The target was a bacterial DUF4186 domain-containing protein.

Target sequence: MRNLDDIFKALSKSAFRSKFHLKGKDLDYLRSKSLPVILVHAQDFIAERLAPAVLENDGKQTPFRGHPVFVAQHATACCCRGCLQKWHYIAKGRALTPAEEAYIVAVLERWLLEETKKLP

Starting nanobody, numbered sequentially along its chain: QVQLQESGGGLVQPGGSLRLSCAASGFTLSKASMYWVRQAPEKGLEWVSTILAVEGITYYKDSVKGRFTVSRDNAKNTLYLQMNSLKPEDAAQYYCATSRDEYGETRAYRGQGTQVTVSS

Predicted starting complex, target first:
Amino acid sequence: MRNLDDIFKALSKSAFRSKFHLKGKDLDYLRSKSLPVILVHAQDFIAERLAPAVLENDGKQTPFRGHPVFVAQHATACCCRGCLQKWHYIAKGRALTPAEEAYIVAVLERWLLEETKKLP
Amino acid sequence: QVQLQESGGGLVQPGGSLRLSCAASGFTLSKASMYWVRQAPEKGLEWVSTILAVEGITYYKDSVKGRFTVSRDNAKNTLYLQMNSLKPEDAAQYYCATSRDEYGETRAYRGQGTQVTVSS
Repeated sequence: MRNLDDIFKALSKSAFRSKFHLKGKDLDYLRSKSLPVILVHAQDFIAERLAPAVLENDGKQTPFRGHPVFVAQHATACCCRGCLQKWHYIAKGRALTPAEEAYIVAVLERWLLEETKKLP
Repeated sequence: QVQLQESGGGLVQPGGSLRLSCAASGFTLSKASMYWVRQAPEKGLEWVSTILAVEGITYYKDSVKGRFTVSRDNAKNTLYLQMNSLKPEDAAQYYCATSRDEYGETRAYRGQGTQVTVSS
């Protein structure tokens, strides 16, 4: 796990990660539900799709679209266990701890909040 | 089956207090992120408070911060909303809710609600 200022600084240097933005249906959905409800969805996605020690989807745990959280996960490198290990120093090959799940939620919250601040 | 049942609503004077209860069945409350929403007549649903499963992280709508407290009793599988210093604008039907990822779709579950009335 990393300091949030440090990881966001690193993410800002990635052309791939910097291209993700909230727009269209994903932005509309966030606005209609509010951020704290979207974070309920995020916790559920993390617990179901990322936390287990053994995952079937071979590094494809997060869809690219269909929910604002999915966009946030790709933008922050919280989209698969390989990315969590590379970018967030969270070892793969075991279940996530509750502290690691809370950390990932905090990363997603910060990105989603910053995206909504960019919009009038 | 996931079921939620709210109770504890009633009529109070401004400045009064109520504790809402949300009895959960069909899932383990301590492993789920939960939220409260409310609906006043002729208005849409308004988010009030969230409690995440992970480490019990809580969020509140700004207008209720310091007055409302969300909590849970895992032994009773029950979510609570302690509402203090109630105002006329807090009068609404209150619902507890959770969301689950079902095949890439987020499905929300909520109960029938409990009415809070604040006499002016």

All structures and binding effects described here were computed, not measured.

The first mutant, Ser33→Arg/Leu52→Thr, was predicted to bind far worse than the starting nanobody, which remained the parent sequence. Ser33 in CDR1 had rested against target Val40 and Gln43, and Leu52 in CDR2 against the same valine. The mutant had no reliable binding pose, but a long, charged arginine and a short, polar threonine were both plausibly poor partners for that nonpolar spot.

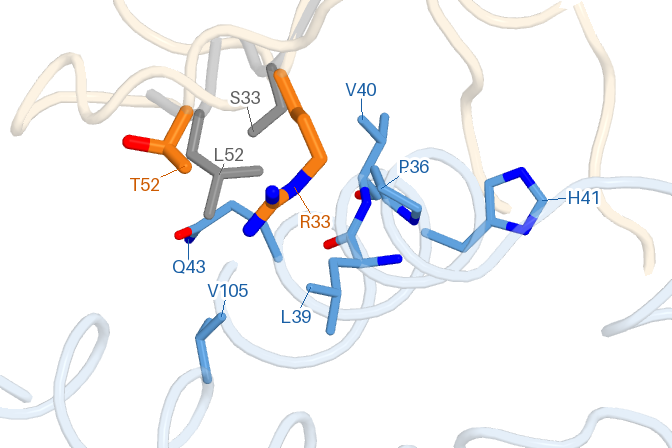
Ser33→Arg/Leu52→Thr overlaid on the parent pose near target Val40 and Gln43, with old side chains gray, new ones orange and target residues blue. Only one of the repeated predictions is pictured each time, with dashes for its possible hydrogen bonds; the text goes by what most predictions agree on, which may be fewer bonds.

The calculation strongly disfavored Tyr35→Trp/Glu55→Tyr. In the parent, CDR1 Tyr35 lay against target Val37 and Val40, while CDR2 Glu55 only grazed target Pro98, Ala99 and Ala102. Added bulk may have crowded either site, although the modelled complex was too uncertain to show it.

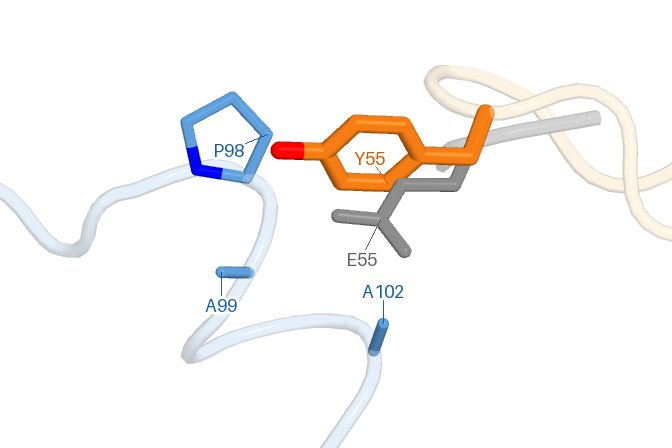
Glu55→Tyr overlaid on the parent pose beside target Pro98, Ala99 and Ala102.

Tyr35→Phe/Leu52→Tyr was much less likely to bind, by the model. Both original side chains had contacted target Val40. One replacement removed a hydroxyl group, and the other put a rigid ring in place of leucine. No dependable pose emerged, and the two effects could not be separated.

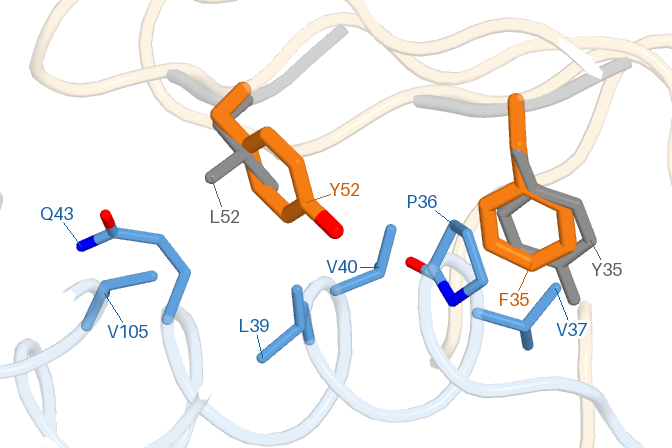
Tyr35→Phe/Leu52→Tyr on the parent pose, near target Val37, Val40 and Gln43.

The single CDR2 replacement Ala53→Val was predicted to be highly deleterious. The alanine had merely brushed target Gln43, a contact too slight to explain why the mutant could not be placed with confidence. Perhaps the loop accommodated a β-branched side chain poorly.

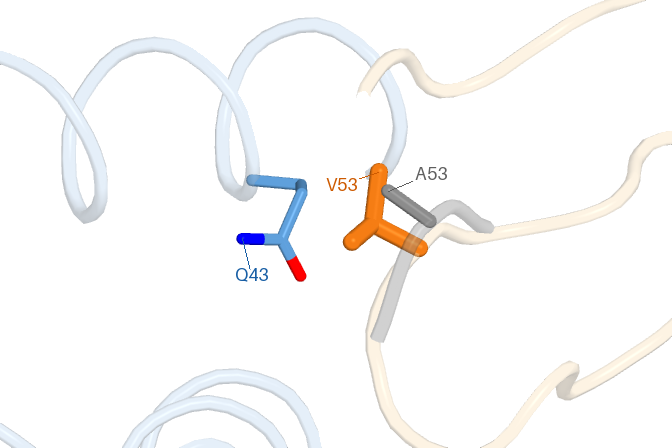
Ala53→Val superimposed on the parent pose next to target Gln43.

With Tyr35→Val/Asp101→Glu, predicted binding was far worse. Tyr35 had covered target Val37 and Val40, which a valine might not reach. Asp101 in CDR3 had formed a salt bridge to target Arg49, leaned on Phe45 and hydrogen-bonded through its backbone to Asp44, despite their like charges. Glutamate kept the charge on a longer side chain, but without a trustworthy pose neither replacement could be singled out.

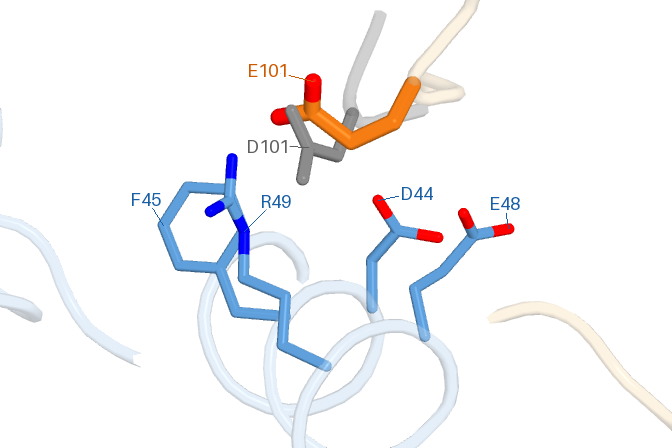
Asp101→Glu on the parent pose, among target Asp44, Phe45, Glu48 and Arg49.

Asp101→Lys/Gly104→Glu, both in CDR3, was heavily disfavored by the calculation, and its placement was uncertain. Lysine reversed the charge that had paired with target Arg49. Gly104 had only skimmed that arginine, but replacing a glycine may have restricted the backbone of the loop.

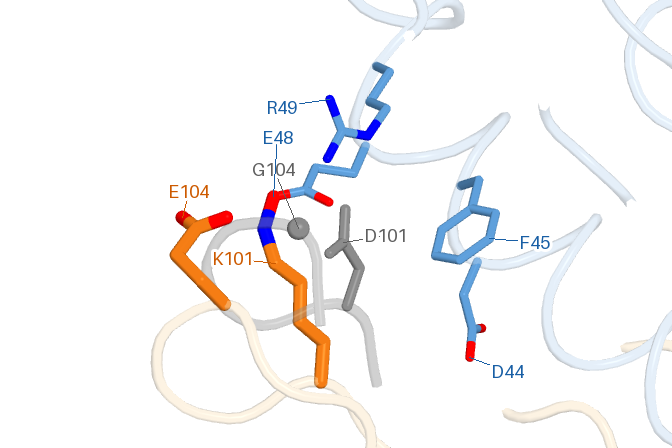
Asp101→Lys/Gly104→Glu with target Asp44, Phe45, Glu48 and Arg49.

The model rated Ser33→Phe/Tyr59→Val much less likely to bind and found no convincing pose for it. Tyr59 in CDR2 had lain against target Pro36, Leu39 and Glu109 while hydrogen-bonding to the glutamate. Valine offered neither the ring nor the hydroxyl, and phenylalanine at binder position 33 may have been too large beside target Val40.

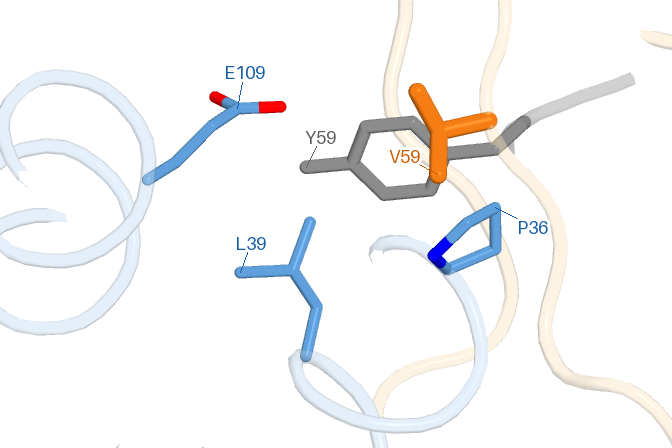
Tyr59→Val with target Pro36, Leu39 and Glu109.

Thr106→Val in CDR3 was predicted to be beneficial, and this mutant became the parent sequence. Threonine had contacted target His41; valine kept that contact and also reached target Phe45. The two side chains had nearly the same shape, so the gain probably came from presenting a methyl group, instead of a hydroxyl, to the aromatic rings.

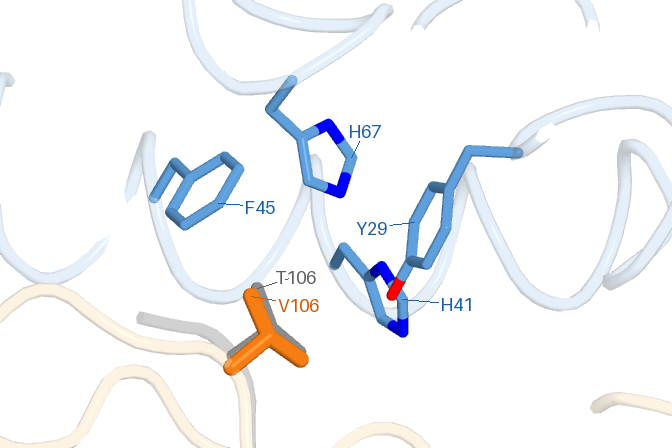
Thr106→Val with target Tyr29, His41, Phe45 and His67.

In this background, Ser99→Ala was predicted to bind much worse. The CDR3 serine had made a hydrogen bond to target His41, and the mutant yielded no reliable complex. Alanine lacked the hydroxyl, which suggested that this parent sequence relied on the polar contact to hold the loop against the target.

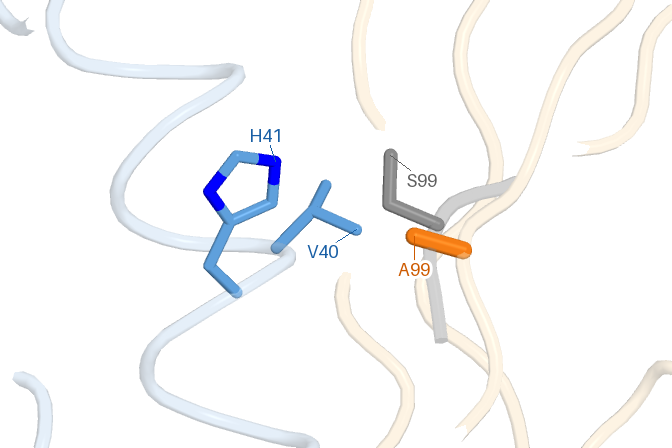
Ser99→Ala overlaid on the parent pose near target Val40 and His41.

Val54→Arg/Asp101→His was strongly disfavored by the calculation and had no well-defined pose. CDR2 Val54 had nestled among target Gln43, Pro98, Glu101 and Ala102, where arginine may not have fitted. Binder Asp101 now lay near the like charge of target Glu48, but histidine would also have given up its salt bridge to target Arg49.

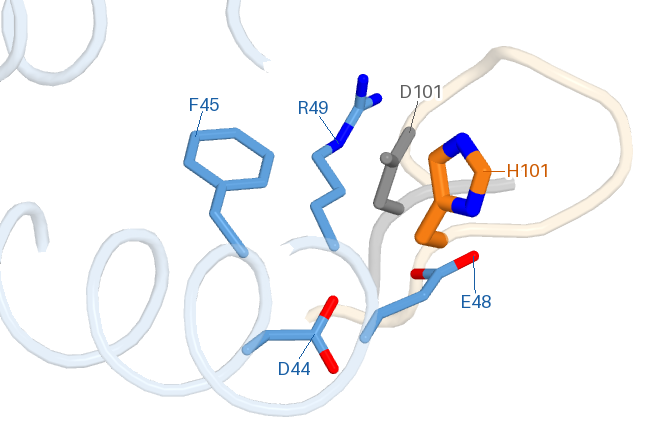
Asp101→His on the parent pose, with target Asp44, Phe45, Glu48 and Arg49.

A large deleterious effect was predicted for Glu55→Leu. In the current parent, Glu55 rested against target Ala102, a nonpolar contact that leucine might have been expected to keep. The mutant nevertheless could not be positioned reliably, and the contacts did not explain why.

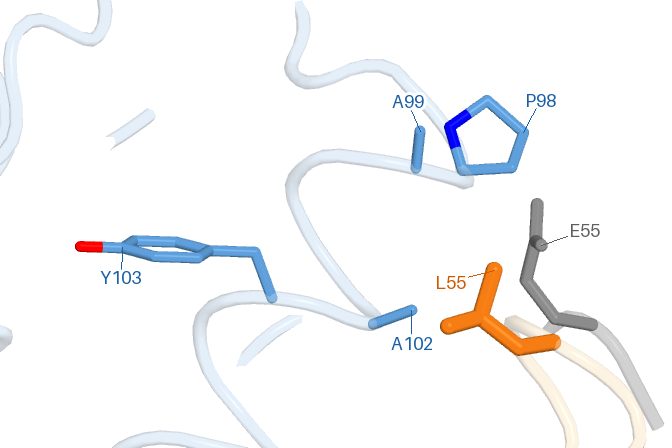
Glu55→Leu superimposed on the parent pose by target Pro98, Ala99, Ala102 and Tyr103.

Thr50→Tyr made the nanobody far less likely to bind, by the model. This CDR2 threonine had hydrogen-bonded to the backbone of target Pro36, which required the chains to approach closely. The mutant's pose was doubtful, but tyrosine probably held its hydroxyl too far out and put a ring where there was little room.

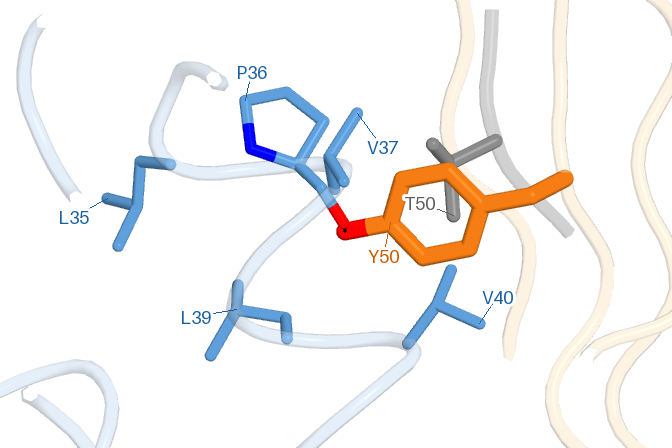
Thr50→Tyr with target Leu35, Pro36, Val37, Leu39 and Val40.

Ser33→Gly/Tyr59→His was predicted to bind far worse. Ser33 had sat against target Val40, whereas glycine made only glancing contact with Val40 and Gln43. His59 preserved the contact with target Pro36 and the hydrogen bond to Glu109, but lost tyrosine's packing against Leu39 and Glu109. Binder Val54 also parted from target Pro98. Keeping the hydrogen bond apparently did not make up for the thinner packing.

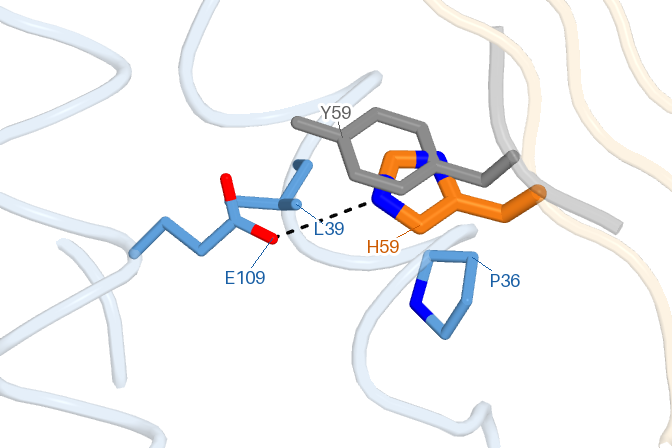
Tyr59→His beside target Pro36, Leu39 and Glu109.

The calculation favored Ala108→Asp, which joined Val106 in the parent sequence. The CDR3 alanine had made no consistent contact, while aspartate formed a salt bridge with target Lys33. Binder Asp101 also no longer sat near the like charge of target Glu48. The gain plausibly came from adding a complementary charge at a previously unused position.

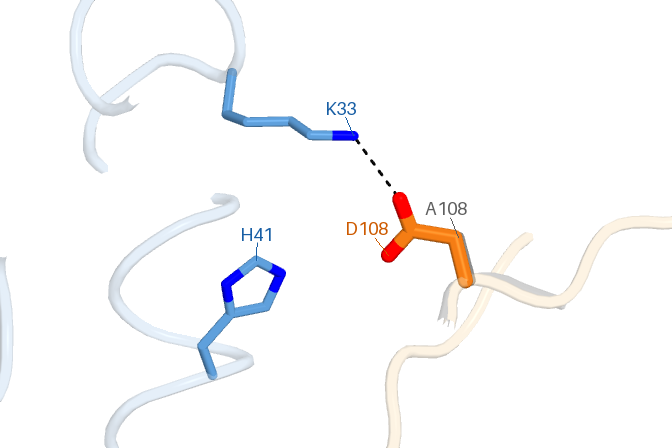
Ala108→Asp with target Lys33 and His41.

Thr50→Trp was predicted to be severely deleterious and gave no credible pose. It removed the threonine that had hydrogen-bonded to the backbone of target Pro36. Together with the tyrosine result, this suggested that binder position 50 was too confined for a large aromatic ring.

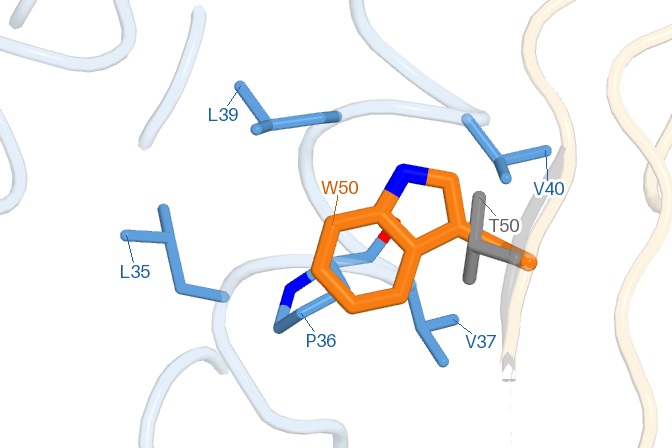
Thr50→Trp on the parent pose, near target Pro36, Val37 and Val40.

By the model, Tyr59→Trp/Ser99→Thr was much less likely to bind. Tryptophan may have disturbed the fit that tyrosine had made with target Pro36, Leu39 and Glu109, while threonine's extra methyl group may have hindered the hydrogen bond to target His41. The uncertain pose left both explanations open.

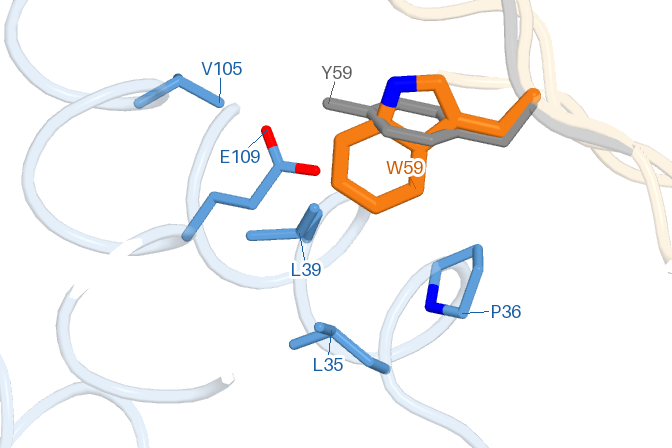
Tyr59→Trp overlaid on the parent pose near target Pro36, Leu39 and Glu109.

Ser99→Ala/Asp101→Thr was predicted to bind better, and both replacements were kept. Binder Ala99 lost the hydrogen bond to target His41 and only lightly touched Val40, His41 and Asp44. Thr101 gave up the salt bridge to target Arg49 but exchanged a like-charge contact with Asp44 for a hydrogen bond. It also kept the backbone bond to Asp44 and lay against target Glu48 as well as Phe45.

Elsewhere, the backbone of binder Gly104 gained a hydrogen bond to target Arg49, and binder Asp108 now touched and hydrogen-bonded to target His41, although binder Val54 lost its contact with target Pro98. Ser99→Ala alone had been strongly disfavored in an earlier parent. It may have been tolerated here because Asp108 took over the bond to His41, or because Thr101 outweighed its cost; no mutant distinguished these possibilities.

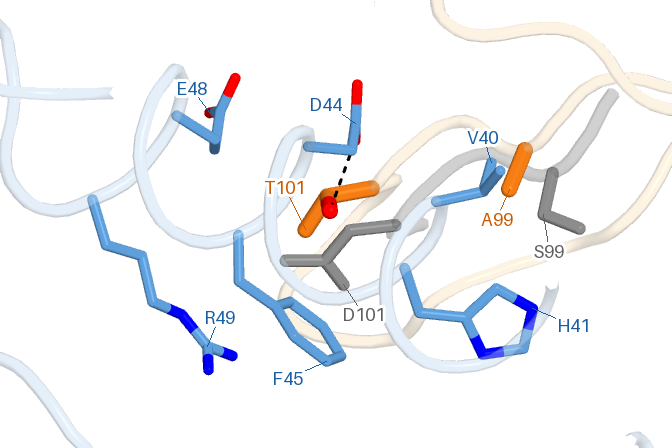
Ser99→Ala/Asp101→Thr with target Val40, His41, Asp44, Phe45, Glu48 and Arg49.

The best design of the series thus carried Ser99→Ala/Asp101→Thr/Thr106→Val/Ala108→Asp, all in CDR3. It was predicted to bind far better than the starting nanobody, and its interface was modelled with confidence.

Final sequence: QVQLQESGGGLVQPGGSLRLSCAASGFTLSKASMYWVRQAPEKGLEWVSTILAVEGITYYKDSVKGRFTVSRDNAKNTLYLQMNSLKPEDAAQYYCATARTEYGEVRDYRGQGTQVTVSS

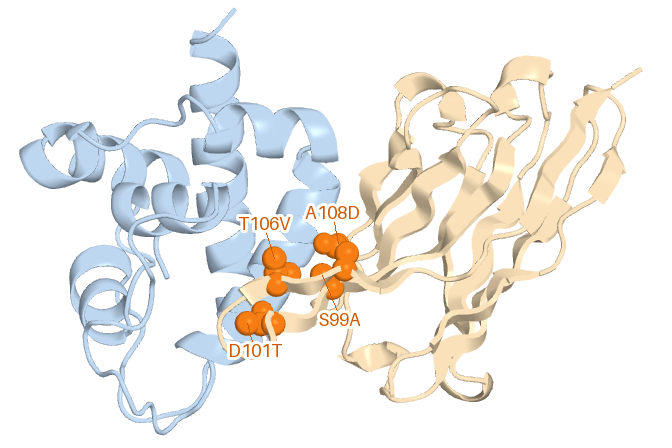
The final complex, with the target pale blue, the binder pale orange and side chains differing from the start as orange spheres.

Overall, the predictions favored a binder that fitted closely over the helical patch of target Pro36, Val37, Leu39 and Val40. Binder Tyr35, framework Trp47, Leu52 and Tyr59 supplied aromatic and aliphatic surface, with a small serine at 33 and hydrogen bonds from Thr50 and Tyr59. Binder Val54 and Glu55 extended the interface to target Ala102. In CDR3, the calculation preferred a compact nonpolar residue at 106 against target His41 and Phe45, and an aspartate at 108 within reach of target Lys33 or His41. It also preferred a small, neutral hydrogen-bonding residue at 101 beside target Asp44 and Glu48, in combination with alanine at 99.

The predictions argued against large rings at binder position 50, valine at 53, leucine at 55, and removing the Ser99 hydroxyl without another partner for target His41. Every mutant altered at binder position 33, 35, 52, 54, 59 or 104 was also disfavored, although those replacements came only in pairs and their individual costs remained unknown.